Antibody Fv variants against the S1 motif domain of RRP5

The target is the S1 motif domain of the Arabidopsis thaliana rRNA biogenesis protein RRP5: GQCVIGYVYKVDKEWVWLAVSRNVTARIFILDTSCKAHELEEFERRFPIGKAVSGYVLTYNKEKKTLRLVQR

The starting Fv: VH: EVQLVQSGAEVKKPGSSVKVSCKASGGIFNDYDISWVRQAPGQGLEWMGVIVPRFGVINYAQKFQGRVTITADESTSTAYMELSSLRSEDTAVYYCARSKLRSYGARYFQYWGQGTLVTVSS VL: NFMLTQPHSVSESPGKTVTISCTRSSGRIEAYYVQWYQQRPGSAPTTVIYDDDKRASGVPDRFSGSIDSSSNSASLTISGLKTEDEADYYCQSDDSSEEADVFGGGTKLTVL

Backbone model:
């Protein structure tokens, strides 16, 4: 439920990957982003490397130190 | 335009460590990640891990977790891979490889170093 | 924690077409990008195909990549085979749950 900010360092077909801090990363599933359906073709352009992106914590993998975030 | 030059071949004893360097030239150092990939004689490619220097992100293959350390020095445009507790099966050619950071697409290893042969023998 | 399985070797005559498969053990192949690399003896690998089906700069259009969701596999197809195509070929993809890359076992292509 907490809001977290990270910087885009990798984007693959279904995930946006974020650097949150030195040891903590995050990822957002494409369907959990704020992108509208017609904007999915432009998904790559909406998340350029280095962009600050925020989301709400859905889960946390303690061993990998990876947050899964959602945007409404 | 990007070129990767690795340190020279090494012969090591079991139980010791090796540190291989990879100096990058051309392009902007922080625009790329750096992966390490090894290849034992007559065998296939094996990914060991990656560093993303711009963001300080490091990930290791599970097999090497605890034995490998990957670092980067932006001021000298050099990455390092150190493998500890060496065994004979660690004998391999070790490659560094770089992929440009992209807003889409996975890593694909666009530039490869020439490889560094590390031989582990008693 | 997944594997990419390739045939150990394939062979075909010059001028013919060969297809090298790369089957993913877990996760949907179409949910990840697949790359293909060529490695000649004594040399570092070079990229042939990236992002499933895009040719790297300088790669002839007789090289193509494809994805087959029903078999959970990727394929590298080389048409009009030439003797210079004789090399080892590796597929590569990622594991987004581990943020790790995996190579296939490699395929030795012999052009007879």
């Amino acid at each position: 439920g907490q809001c977290v900010i990270g910087y885009v360092y990798k984007v693959d077909k279904e995930w946006v990957w974020l650097a949150v801090s030195r040891n903590v990363t995050a990822r957002i599933f494409i369907l959990d982003t704020s992108c509208k359906a017609h904007e999915l073709e432009e998904f790559e352009r909406r998340f350029p490397i280095g962009k600050a992106v925020s989301g709400y914590v859905l889960t946390y993998n303690k061993e990998k130190k990876t947050l899964r975030l959602v945007q409404r | 335009e990007v070129q990767l030059v690795q340190s020279g071949a090494e012969v090591k004893k079991p139980g010791s460590s090796v540190k291989v360097s990879c100096k990058a030239s051309g392009g902007i150092f922080n625009d790329y990640d750096i992966s390490w990939v090894r290849q034992a004689p007559g065998q296939g490619l094996e990914w060991m891990g990656v560093i993303v220097p711009r963001f300080g992100v490091i990930n290791y293959a599970q097999k090497f977790q605890g034995r490998v350390t990957i670092t980067a020095d932006e001021s000298t445009s050099t990455a390092y891979m150190e493998l500890s507790s060496l065994r004979s099966e660690d004998t391999a050619v070790y490659y560094c490889a770089r992929s440009k950071l992209r807003s889409y697409g996975a890593r694909y290893f666009q530039y490869w170093g020439q490889g560094t042969l590390v031989t582990v023998s008693s | 924690n997944f594997m990419l399985t390739q045939p150990h070797s394939v062979s075909e005559s010059p001028g013919k077409t060969v297809t090298i498969s790369c089957t993913r053990s877990s996760g949907r192949i179409e949910a990840y990008y697949v790359q293909w690399y060529q490695q000649r003896p004594g040399s570092a690998p070079t990229t042939v195909i990236y992002d499933d089906d895009k040719r790297a700069s300088g790669v002839p259009d007789r090289f193509s990549g494809s994805i087959d969701s029903s078999s959970n596999s990727a394929s590298l197809t080389i048409s009009g085979l030439k003797t210079e195509d004789e090399a080892d070929y590796y597929c590569q993809s990622d594991d987004s749950s581990e943020e790790a890359d995996v190579f296939g076992g490699g395929t030795k292509l012999t052009v007879l």

At the outset, VH covers a largely hydrophobic patch around target Y7, Y9, A19 and I49, while VL faces charged target residues, including K10, D12, K13, E14, R27 and K64. Antibody residues carry a VH or VL prefix, and numbering is sequential along each chain. All structures and outcomes here are computed predictions, not laboratory measurements. Each variant is compared with the parent sequence, the best design up to that point.

Problem: VH F55 lies against target Y7, Y9, A19, I49 and G50, and VH R107 sits near the like charge of target K10. Is VH F55H with VH R107W predicted to help or hurt?

Solution: It hurts, and the parent sequence stays. Neither new residue can be placed reliably. Polar histidine may suit the hydrophobic patch less well than phenylalanine, though either mutation could be responsible.

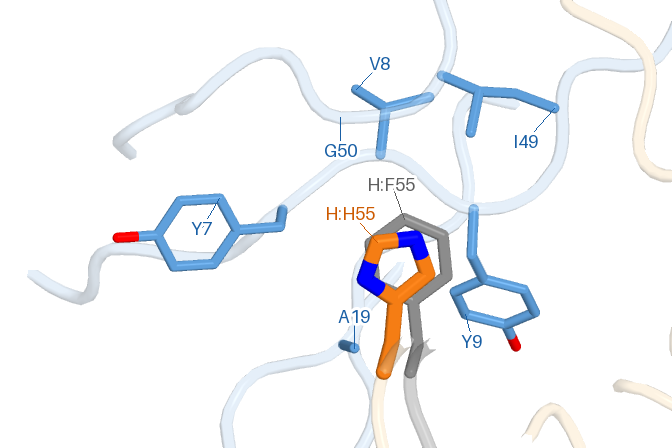
VH F55H beside target Y7, Y9, A19 and I49, with the old side chain gray, the new one orange and target residues blue. Only one of the repeated predictions is pictured each time, with dashes for its possible hydrogen bonds; the text follows the consensus of the predictions, so the two can differ.

Problem: VH L101 in CDR-H3 rests on target I49. Estimate whether VH L101W improves, impairs or maintains binding.

Solution: It likely impairs predicted binding and is dropped. The tryptophan's position is uncertain, but it may be too bulky for the space leucine fills.

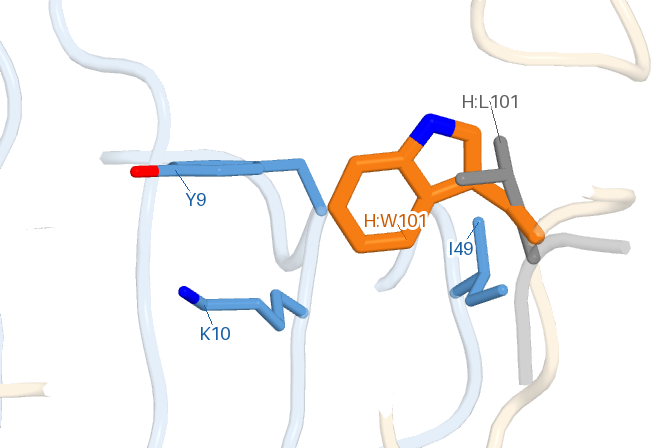
VH L101W with target Y9, K10 and I49.

Problem: VL Y33 touches target D12 and K13, and VL D52 forms a salt bridge with that same lysine. Is VL Y33L with VL D52S predicted to improve on the parent sequence?

Solution: No, it is roughly equal and is not kept. Neither new residue holds a steady contact, and VL R28 loses its salt bridge to target E14. New contacts may compensate: VH Y104 reaches target K13, and VL Y32 trades its backbone hydrogen bond with target K13 for a hydrogen bond to target E14.

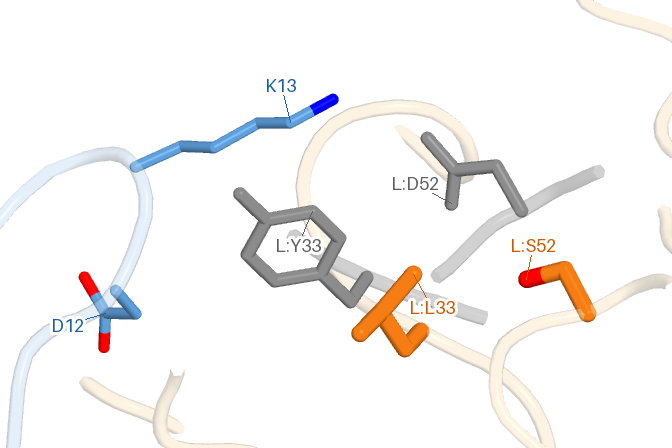
VL Y33L and VL D52S with target D12 and K13.

Problem: VL R28 pairs with target E14, while VL E99 hydrogen-bonds to target Y9 and leans on target W17. Would VL R28H with VL E99M be considered affinity-maturing?

Solution: No, it erodes predicted affinity and is set aside. The new arrangement is unclear. Each mutation removes a charged residue that makes a polar contact, which may account for the loss.

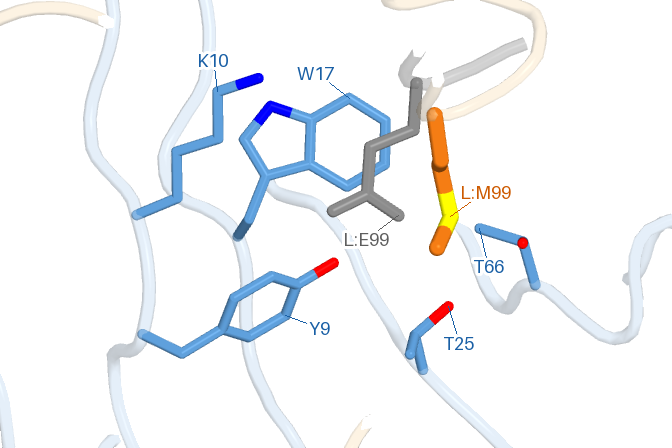
VL E99M with target Y9, K10, W17 and T66.

Problem: VH V57 in CDR-H2 sits against target Y9 and T25. Up, down or flat: predicted binding after VH V57I?

Solution: Down, so valine stays. No dependable structure explains this, though a snug site might have trouble accepting an extra carbon.

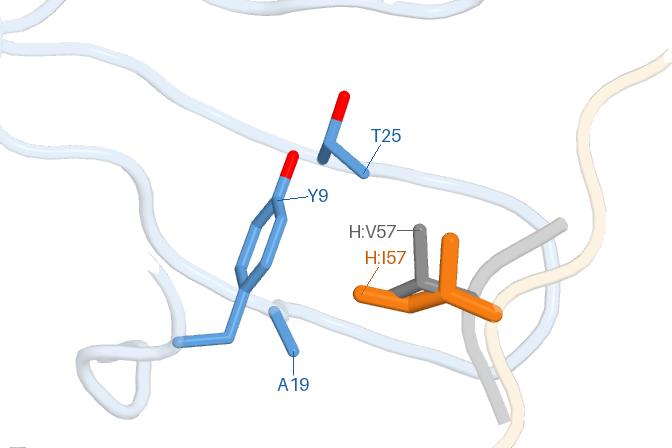
VH V57I with target Y9, A19 and T25.

Problem: In CDR-L1, VL R28 forms a salt bridge with target E14, and VL E30 has a backbone hydrogen bond with target K13. Is VL R28G with VL E30M expected to help or hurt?

Solution: Neither, and the parent sequence stands. The new contacts are unresolved. The tie suggests that this salt bridge is dispensable, and a backbone bond may survive a change of side chain.

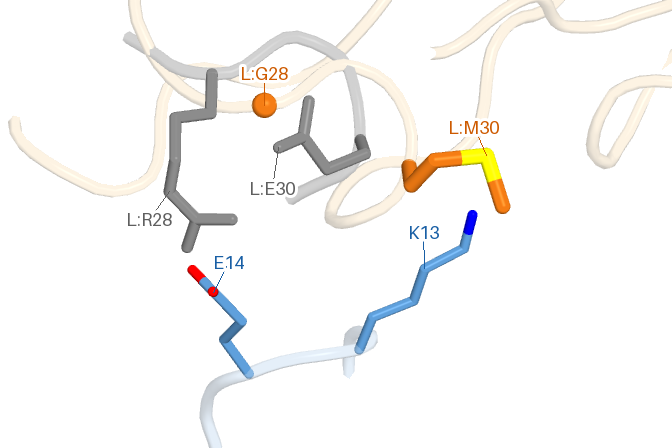
VL R28G and VL E30M with target K13 and E14.

Problem: VH V52 only grazes target Y9, and VH R102 brushes target V11 and I49. Estimate whether VH V52D with VH R102S improves, impairs or maintains binding.

Solution: The pair likely impairs modelled binding and is discarded. Neither residue is placed with confidence, and the faint original contacts explain little. A charge beside the hydrophobic patch may be costly, or either mutation may unsettle its loop.

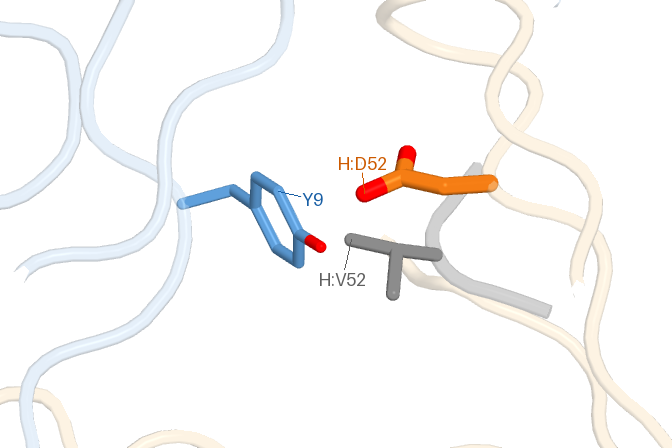
VH V52D with target Y9.

Problem: VH V57 contacts target Y9 and T25, and VL S96 in CDR-L3 has a backbone hydrogen bond with target R27. Is VH V57I with VL S96H predicted to be an improvement?

Solution: No, it is roughly equal, and neither is carried forward. VH I57 touches only target Y9. VL H96 gives up the bond with target R27, but hydrogen-bonds to target D12 and lies against it and target W15. Since VH V57I alone is worse, the histidine plausibly makes up the difference.

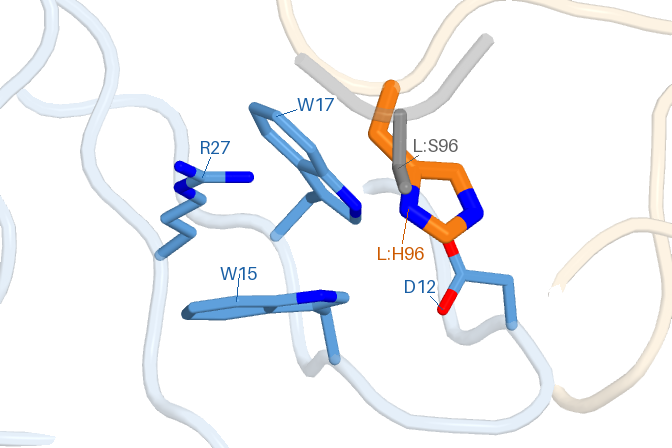
VL S96H with target D12, W15, W17 and R27.

Problem: VL A31 scarcely reaches target K13 and E14, and VL S97 is in marginal contact with target R27. Would VL A31K with VL S97D count as affinity-maturing?

Solution: Yes, it matures predicted affinity and becomes the parent sequence. VL K31 lies along target E14, and VL D97 forms a salt bridge with target R27. VH S103 also gains contact with target I49, while VL R28 loses its bridge to target E14. Both mutations put an opposite charge beside a target residue, a likely benefit that cannot be assigned to either alone.

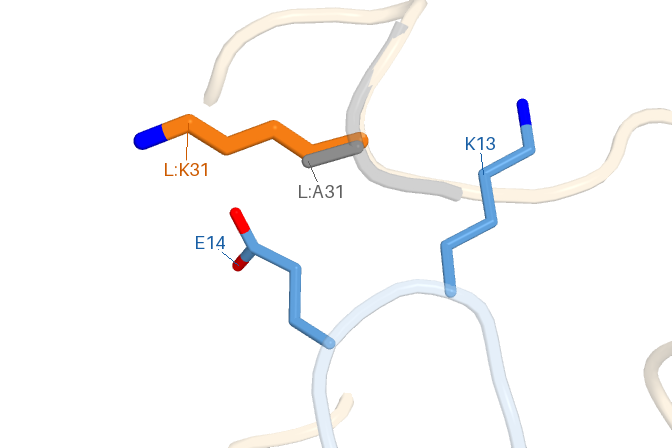
VL A31K with target K13 and E14.

Problem: VH F55 spans the hydrophobic patch, and VL S96 has its backbone bond with target R27. Up, down or flat: computed binding after VH F55M with VL S96Y?

Solution: Down, and both are dropped. VH M55 keeps target Y7, Y9 and A19 but misses target I49 and G50, and VH S103 also loses target I49. VL Y96 exchanges its bond for contact with target D12, W15 and W17. Poorer coverage of the patch may outweigh that new packing.

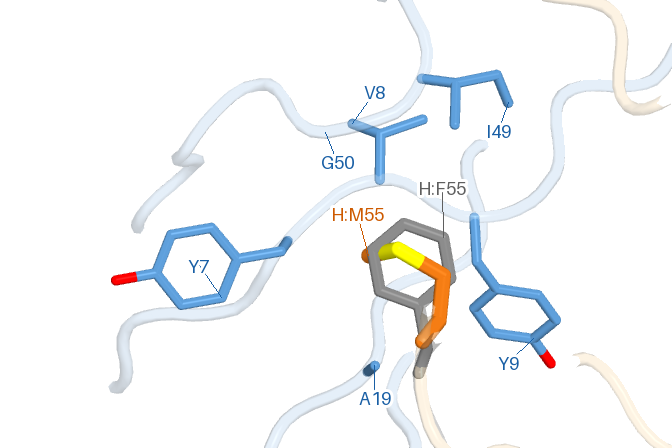
VH F55M with target Y7, Y9, A19, I49 and G50.

Problem: VH Y104 in CDR-H3 rests against target L40 and the helical residue E44. Is VH Y104W predicted to help or hurt?

Solution: It hurts, so tyrosine remains. VH W104 meets target V11, F43 and E44 but leaves target L40, and VL Y33 loses contact with target D12. The larger ring seems to sit differently and disturb nearby packing.

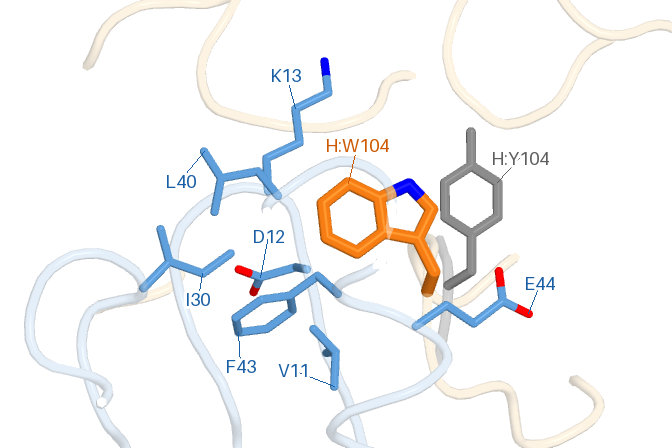
VH Y104W with target V11, L40, F43 and E44.

Problem: VL K31 contacts target E14, and VL Y33 contacts target D12 and K13. Estimate whether VL K31Y with VL Y33W improves, impairs or maintains binding.

Solution: It likely impairs predicted binding, by a large margin, and is rejected. No reliable structure emerges. Two bulkier residues may crowd CDR-L1 against the target loop, and the positive charge beside target E14 is gone.

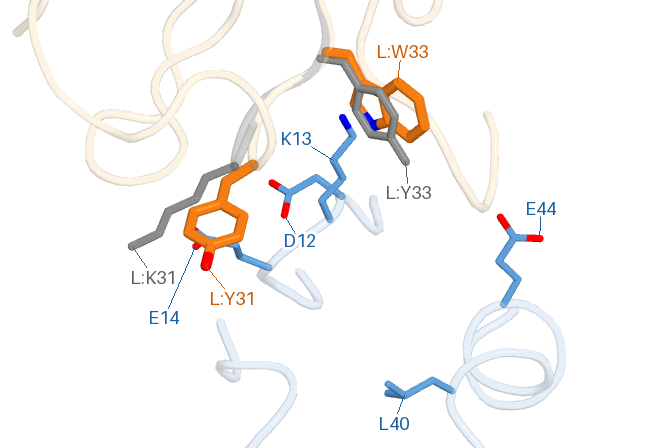
VL K31Y and VL Y33W with target D12, K13, E14 and E44.

Problem: VH Y104 touches target L40 and E44, and VL K31 lies along target E14. Is VH Y104F with VL K31S predicted to improve on the parent sequence?

Solution: No, it is a step backward and is not kept. VH F104 retains only target E44, while VL S31 touches and hydrogen-bonds to target E14. The missing tyrosine hydroxyl, the missing lysine charge or both could explain the decline.

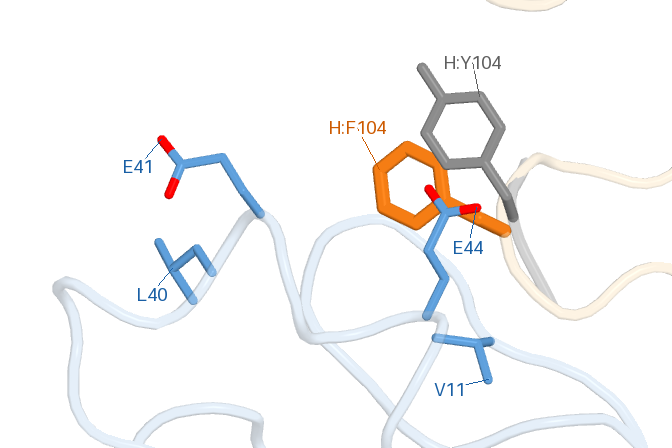
VH Y104F with target V11, L40, E41 and E44.

Problem: VH R107 sits near target K10 and VL D94 near target D12, each facing a like charge. Would VH R107W with VL D94E be considered affinity-maturing?

Solution: Yes, it matures computed affinity and is the new parent sequence. VH W107 settles against target Y9 and K10. VL E94 forms a salt bridge with target K10, though it remains near target D12. VH Y104 trades target L40 for target R45, and VL Y33 leaves target D12 and hydrogen-bonds to target E44. Replacing repulsion around target K10 with packing and charge pairing probably helps, but neither mutation is tested alone.

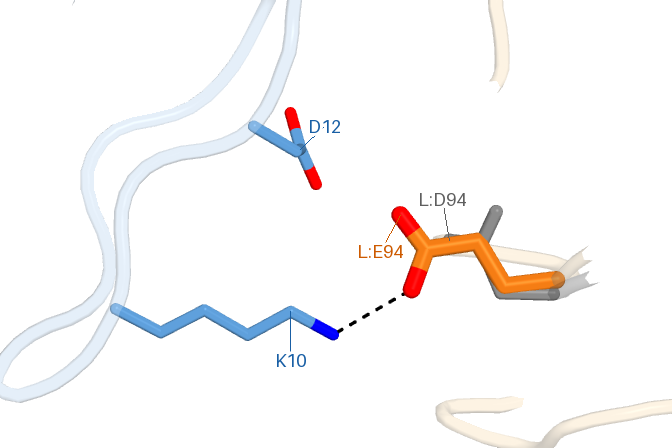
VL D94E with target K10 and D12.

Problem: In the current parent sequence, VL Y32 only skims target K13. Up, down or flat: predicted binding after VL Y32S?

Solution: Up, and the mutation is kept. VL S32 makes a backbone hydrogen bond with target K13, as the tyrosine does in the starting design. The smaller side chain may let CDR-L1 settle back against the target loop.

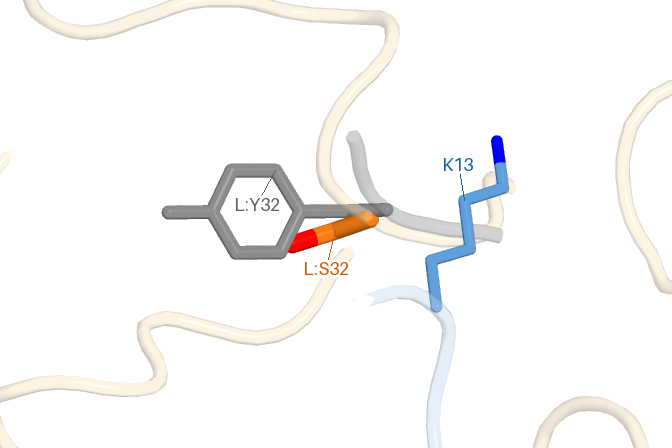
VL Y32S with target K13.

The best design overall carries VH R107W with VL A31K, Y32S, D94E and S97D. It is predicted to be far better than the start, and its interface is modelled with confidence.

Its sequence: VH: EVQLVQSGAEVKKPGSSVKVSCKASGGIFNDYDISWVRQAPGQGLEWMGVIVPRFGVINYAQKFQGRVTITADESTSTAYMELSSLRSEDTAVYYCARSKLRSYGAWYFQYWGQGTLVTVSS VL: NFMLTQPHSVSESPGKTVTISCTRSSGRIEKSYVQWYQQRPGSAPTTVIYDDDKRASGVPDRFSGSIDSSSNSASLTISGLKTEDEADYYCQSEDSDEEADVFGGGTKLTVL

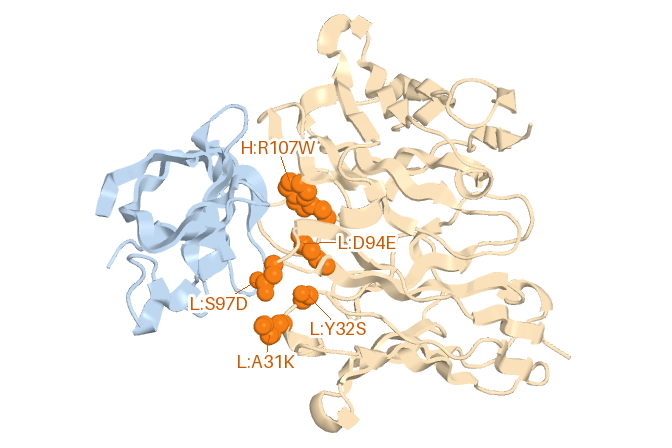
The final complex, with the target pale blue, the Fv pale orange and side chains that differ from the start as orange spheres.

On the target's hydrophobic patch, the predictions favor closely fitting nonpolar residues: VH F55 across target Y7, Y9, A19, I49 and G50, VH V57 on target Y9 and T25, and VH W107 on target Y9 and K10. Beside target E44 they favor tyrosine at VH 104.

On the charged face, they favor complementary side chains: VL E94 for target K10, VL D97 for target R27 and VL K31 for target E14, although each arrives as one of a pair of mutations. VL E98 pairs with target K64 but is never varied, and the bridge from VL D52 to target K13 appears replaceable. A small serine at VL 32 suits the backbone bond with target K13.

The predictions disfavor extra bulk at VH 57, VH 101 and VH 104. Less certainly, because the evidence comes from paired mutations, they also argue against replacing VH F55 or VL E99, putting a negative charge at VH 52, and enlarging VL 31 and VL 33 together with aromatic side chains.